# Tuning a minibinder against a bacterial resolvase domain

The starting design is an 89-residue minibinder with three helices and a short stretch of β structure. Its target is a bacterial resolvase domain protein, possibly a single domain of it. All the structures here are modeled, and every binding outcome is a prediction drawn from those models rather than a measurement.

Target sequence: MENCKFVSYLRVSTVRQGTSGLGLEAQRAAVAVFLNGGDWILVQEVLEVESGKSNDRPALATALKLCRKHRATLVIAKLDRLARNVAFISNLMESGVEFVAVDMPQANRFVVHILAAVAEQEAEAT

Starting design: MSLRNKIILLFFFAKTAKSKKERRRLKKEARKVAREYHRENMRYVESASDNARIRVINEPRLMILSKKEARRMLNKLFREFMASVDAIQ

Modelled complex:
Amino acid sequence: MENCKFVSYLRVSTVRQGTSGLGLEAQRAAVAVFLNGGDWILVQEVLEVESGKSNDRPALATALKLCRKHRATLVIAKLDRLARNVAFISNLMESGVEFVAVDMPQANRFVVHILAAVAEQEAEAT
Amino acid sequence: MSLRNKIILLFFFAKTAKSKKERRRLKKEARKVAREYHRENMRYVESASDNARIRVINEPRLMILSKKEARRMLNKLFREFMASVDAIQ
Repeated sequence: MENCKFVSYLRVSTVRQGTSGLGLEAQRAAVAVFLNGGDWILVQEVLEVESGKSNDRPALATALKLCRKHRATLVIAKLDRLARNVAFISNLMESGVEFVAVDMPQANRFVVHILAAVAEQEAEAT
Repeated sequence: MSLRNKIILLFFFAKTAKSKKERRRLKKEARKVAREYHRENMRYVESASDNARIRVINEPRLMILSKKEARRMLNKLFREFMASVDAIQ
């Protein structure tokens, strides 16, 4: 079987006392559950640290470069508030990178890739 | 933008729409794109020979299906997605 390659994209806000790490650990767990039991390679986990004042997403740019380099699918742990971010959506759309969002199982189950149809006796002609 | 990516985004936008009118419009568009995607997948499967092995990725699962199994799976997933769209409030 071929291995699926993934890059995970996680995000946290700037650190607040009393809430450190909890959201990140939940996102890691959600991605781990999503990937569990499949033939997959997690190429890299990429973490975005968001401030309240910037729309820059340098970690997204890194994640997209990794996806293109490895022909990997981007796994977005939580798409919730990101989908309304014009810069995020524009970058994702322009990238041509295939993605899934862990928090959207109904869409994920439907959106399959059909790779090839091969007869059992067919030899590669190219 | 791929039809796959468009489906994911439309479903999310419909779930998070702020008005009933916008939600209805987005649900309608999601169903339209889903029908197009399903039709394209079914054409590909139906064009395969009867003894073909069809490789399908439903991230993170890789499956190797007969033509009959692929047809059955695609129809099931389409019906389930359409029901999920209908359930958005």

The binder's first helix lies across a largely hydrophobic surface that includes target L79, A83, F99, M104 and V111. Near its start, binder R4 forms a salt bridge with target E98. All three helices gather around target F110, while the binder's first strand pairs, backbone to backbone, with the target strand from H113 to V118. The loop that follows reaches target F6, F34 and L35.

Each round alters the working design, the best sequence so far, and is judged against it. Substitutions always refer to the binder.

## Round 1: A17→E

Binding after A17→E is predicted to be about the same. Position 17 lies in the loop after the first helix, and neither alanine nor glutamate keeps a steady contact with the target, so the added charge has no lasting partner. The working design keeps A17.

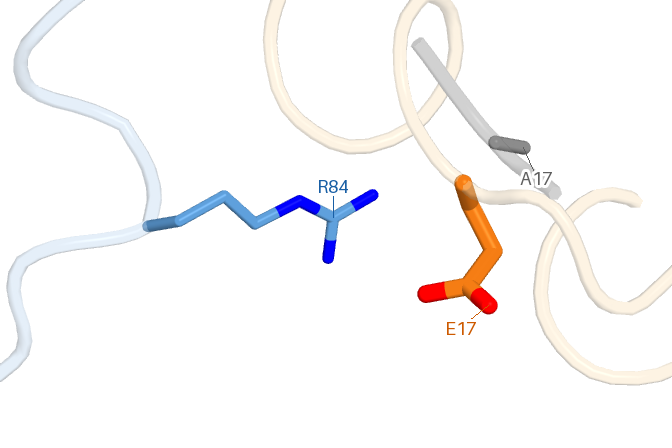
A17→E near target R84, with the old side chain in gray, the new one in orange and target residues in blue. In every panel, a dashed line is a polar contact in that particular model; only those that persist from model to model count as bonds in the text.

## Round 2: E59→S

Taken on its own, E59→S appears binding-neutral in the model. This loop glutamate rests against target F6 and hydrogen-bonds to target T73, whereas the shorter serine only grazes target F6 and F34. The glutamate's contacts seem to contribute little here, but serine offers no advantage and is set aside.

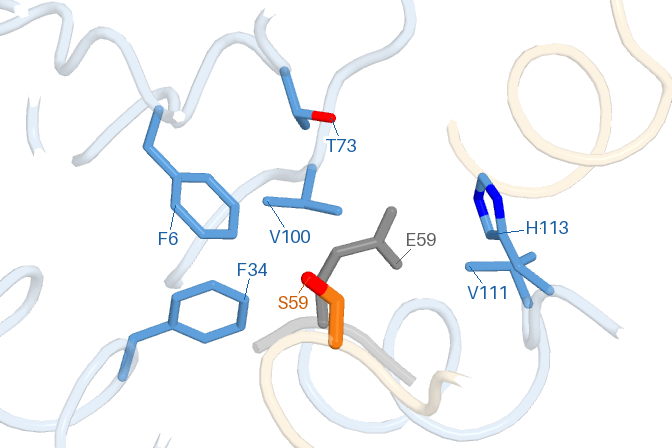
E59→S with target F6, F34 and T73.

## Round 3: F11→M

With F11→M, predicted binding stays about level. In the first helix, binder F11 contacts target M104 and Q106. Methionine keeps target M104 and trades Q106 for A107, suggesting that a flexible hydrophobic chain can stand in for the ring. F11 stays.

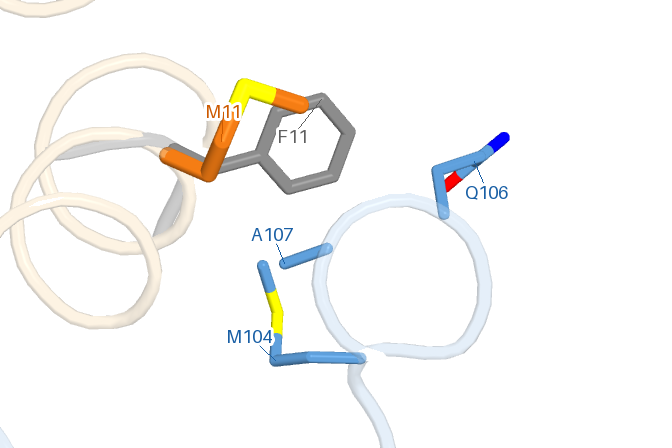
F11→M beside target M104, Q106 and A107.

## Round 4: P60→G

Modeling suggests that, upon P60→G, the binder gains affinity. The loop proline sits against target F6, F34 and L35, while glycine gives up that packing and lightly brushes target G38 and W40. Binder E59 also shifts from target F6 to R109.

Proline restricts the backbone and has no amide hydrogen to donate. Glycine may let the loop settle into a better shape, outweighing the lost contacts. G60 joins the working design.

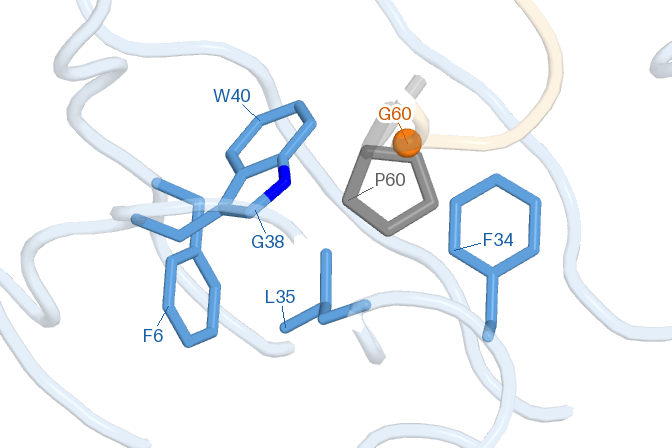
P60→G among target F6, F34, L35, G38 and W40.

## Round 5: I54→L

Computed binding after I54→L is essentially unchanged. In the first strand, binder I54 leans on target A117, whereas leucine only skims target L115 and A116. Binder Y44 moves its hydrogen bond from the backbone of target A117 to that of A116, so the interface seems able to absorb this change of shape. I54 is retained.

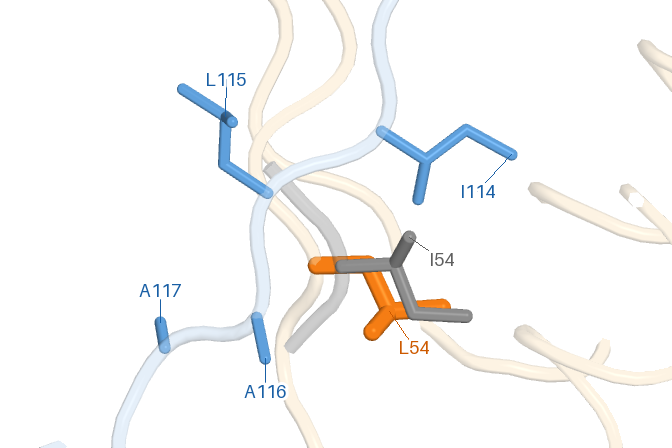
I54→L along target I114, L115, A116 and A117.

## Round 6: L74→V

By itself, L74→V appears to disfavor binding in the model. Binder L74, in the third helix, is only loosely in touch with target V112 and I114, and valine keeps just the faint contact with I114. Elsewhere, binder Y44 and I54 both lose hold of target A117. Leucine may therefore support the binder's own packing, positioning the residues that meet the target. L74 remains.

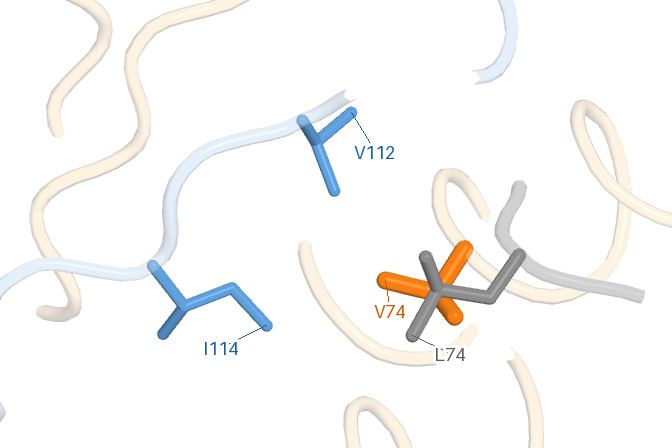
L74→V near target V112 and I114.

## Round 7: N5→M + R53→S

With N5→M + R53→S, predicted binding goes down. In the first helix, binder N5 hydrogen-bonds to the backbone of target V97 and F99. Methionine lies against target E98 and F99 but cannot replace those bonds. In the strand, serine preserves the backbone pairing with target V118 but loses the arginine's salt bridge to target E120.

Either loss could explain the decline, and the round cannot separate them. Neither substitution is kept.

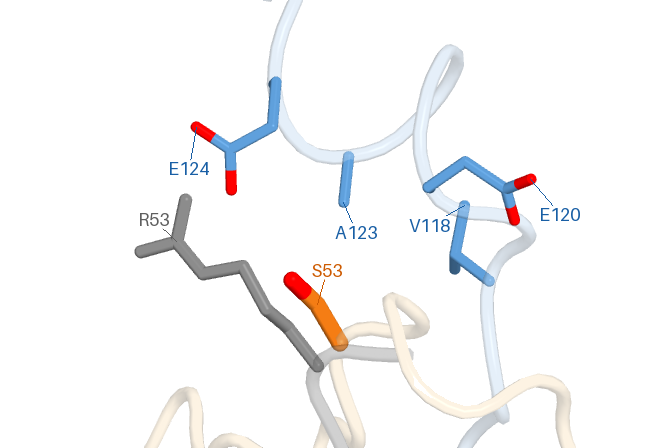
R53→S with target V118 and E120.

## Round 8: L9→M + L74→K

Modeling suggests that the binder loses affinity upon L9→M + L74→K. Methionine extends the reach of position 9, in the first helix, from target F99 to I89 and M93 as well. Lysine at 74 only grazes target F110 and V112, and it puts a charge in place of a hydrophobic side chain.

The earlier valine result makes the loss of L74 a plausible cause, though the methionine's own effect is unknown. Both are dropped.

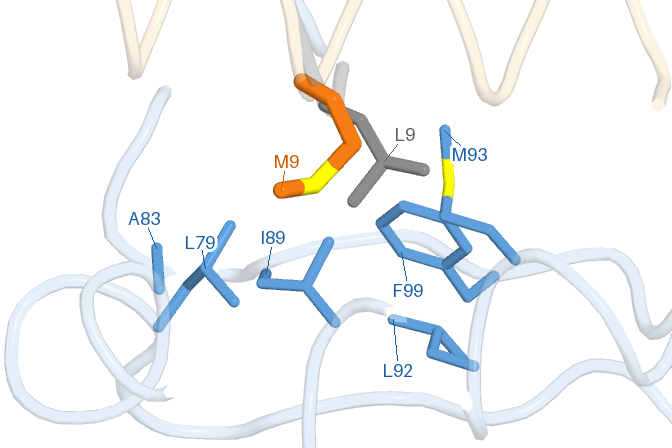
L9→M facing target I89, M93 and F99.

## Round 9: N58→Q

Binding after N58→Q is predicted to be stronger. At the end of the first strand, both amides hydrogen-bond to the backbone of target R109 and lie against target V112. Glutamine's extra methylene might allow a more relaxed geometry, but the contacts themselves do not explain the gain. Q58 is carried forward alongside G60.

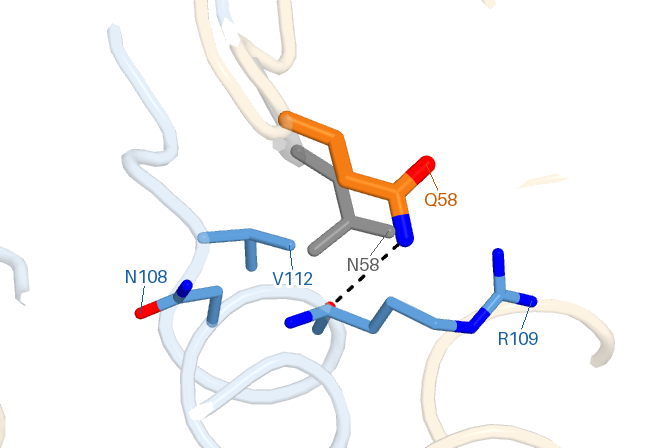
N58→Q beside target N108, R109 and V112.

## Round 10: I7→V + G60→M

Taken together, I7→V + G60→M appear to strongly disfavor binding, and the model cannot place the variant on the target with confidence. In the working design, I7 of the first helix contacts target F110 and V111, and G60 now makes a backbone hydrogen bond with target D39.

Valine could loosen the hydrophobic fit, and methionine could disturb the loop. Without a reliable complex, both ideas are tentative. The pair is discarded.

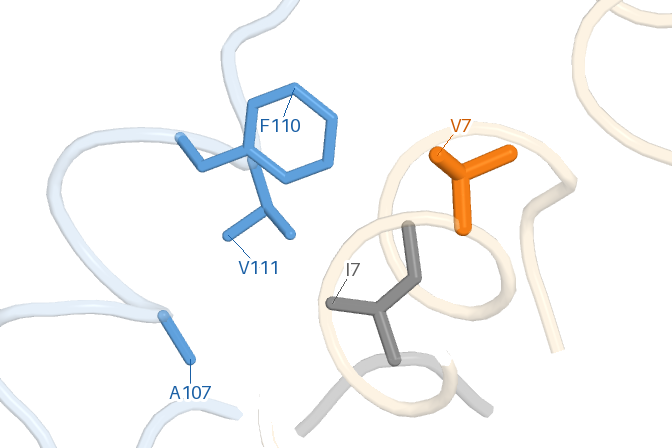
I7→V near target A107, F110 and V111, with the variant laid onto the earlier design's pose.

## Round 11: R55→S

Predicted binding falls with R55→S. Both residues pair through the backbone with target L115 and A116, but only arginine also lies against the L115 side chain. The long aliphatic stem of arginine probably provides cover across the paired strands that serine cannot. R55 stays.

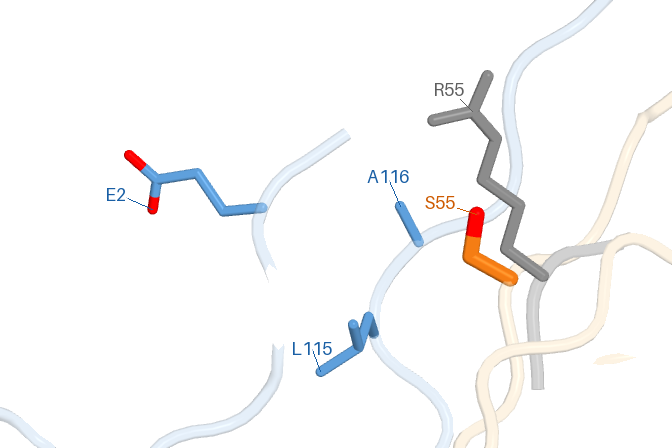
R55→S with target E2, L115 and A116.

## Round 12: G60→L

Modeling suggests that, upon G60→L, the binder loses much of its affinity, and again no dependable bound arrangement emerges. Glycine's backbone bond to target D39 may require a loop shape, or a closeness of approach, that larger residues cannot manage. That reading also fits proline and methionine, although it does not clear I7→V of a role in round 10. G60 is retained.

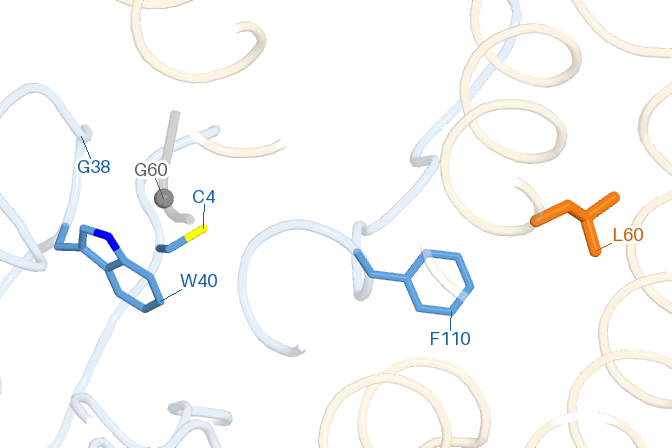
G60→L near target C4, G38 and W40, with the variant laid onto the earlier design's pose.

## Round 13: R4→Q

Binding after R4→Q is predicted to be weaker. Glutamine still hydrogen-bonds to target H113 and adds a bond to the backbone of target F99, but it cannot form the arginine's salt bridge with target E98. Binder S2 loses its hydrogen bond to that glutamate too. The charge pair seems to anchor the start of the first helix, and R4 remains.

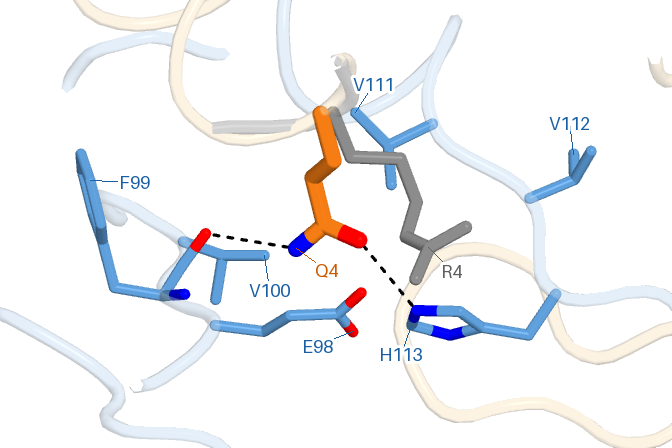
R4→Q among target E98, F99, V111 and H113.

## Round 14: F12→M + I57→L

As a pair, F12→M + I57→L appear to favor binding in the model. In the first helix, methionine keeps the phenylalanine's contacts with target L79, A83 and M104 but no longer presses on the acidic target D80. Nearby, binder L9, T16 and K18 pick up target M93, A83 and R84, respectively, as though the slimmer side chain lets the helix settle closer.

In the strand, leucine matches isoleucine, touching target C4 and L115 and pairing with the backbone of target H113. This round alone cannot assign the credit. Both substitutions enter the working design.

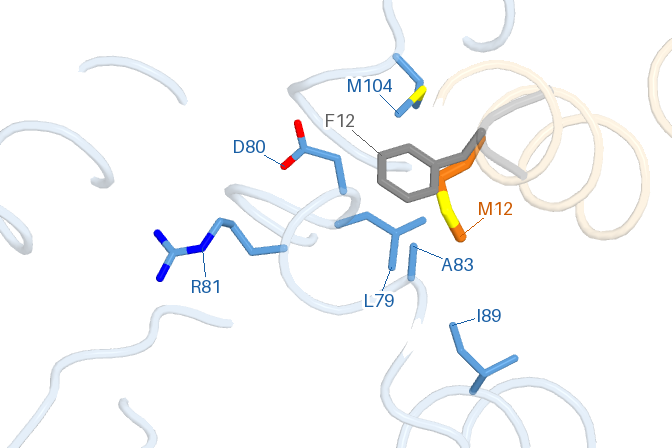
F12→M beside target L79, D80, A83 and M104.

## Round 15: M12→K + S84→N

With M12→K + S84→N, predicted binding drops sharply. Lysine reaches target D80 without forming a salt bridge, and its charge lies among the hydrophobic target L79, A83 and M104. Binder T16 also loses target A83. In the third helix, asparagine keeps the serine's contact with target Q106 and adds a hydrogen bond.

Burying an unpaired charge is the likelier cause, though neither substitution is tested alone. Neither is adopted.

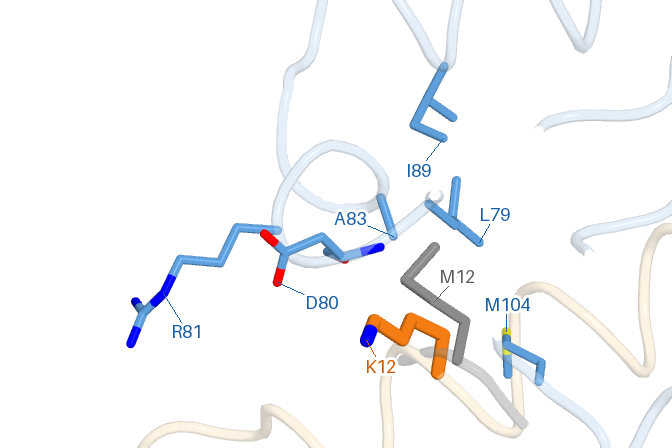
M12→K with target L79, D80, A83 and M104.

## Round 16: L57→I

Modeling suggests that, upon L57→I, the binder retains about the same affinity. Either isomer contacts target C4 and L115 and keeps the backbone bond to target H113. Because this reverses half of round 14 at no evident cost, F12→M probably supplied that round's gain. The working design keeps L57.

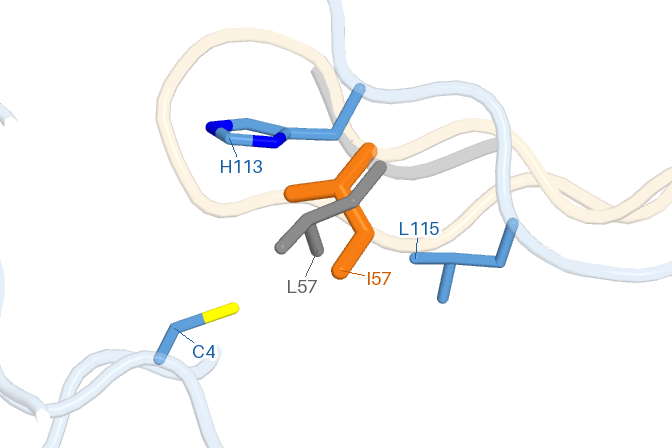
L57→I with target C4, H113 and L115.

## The final design

The best design overall carries F12→M + I57→L + N58→Q + P60→G. It is predicted to bind far better than the starting design, and its interface is modeled with confidence.

Final sequence: MSLRNKIILLFMFAKTAKSKKERRRLKKEARKVAREYHRENMRYVESASDNARIRVLQEGRLMILSKKEARRMLNKLFREFMASVDAIQ

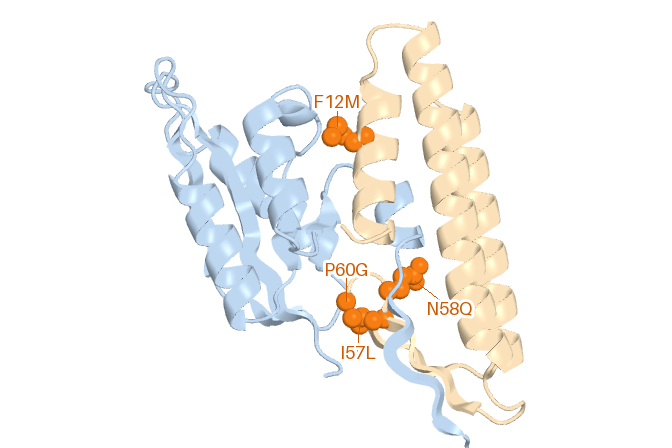
The whole final complex, with the target in pale blue, the binder in pale orange and the side chains that differ from the start as orange spheres.

## What this target wants from a binder

The predictions favor a hydrophobic face on the first helix, formed by binder I7, I8, L9, F11 and M12. Methionine seems to suit the patch at target L79, A83 and M104 better than phenylalanine, while position 11 accepts either. Binder R4 supplies a positive charge for target E98, and N5 bonds to the neighboring target backbone. Binder Y37, L77, F78 and F81 surround target F110 in the model, though none was varied.

Along the strand, the predictions favor backbone pairing with target H113 to V118, backed by the long side chain of binder R55 and, less certainly, the salt bridge from R53 to target E120. Positions 54 and 57 take leucine or isoleucine. Glutamine is preferred to asparagine at 58, glycine is the clear choice among the residues tried at 60, and leucine fares best at 74 despite its slight contact with the target.

The changes to avoid, on these predictions, are a bulky residue at 60, removal of the charge at 4, a short side chain at 55 or 74, and probably a buried charge at 12.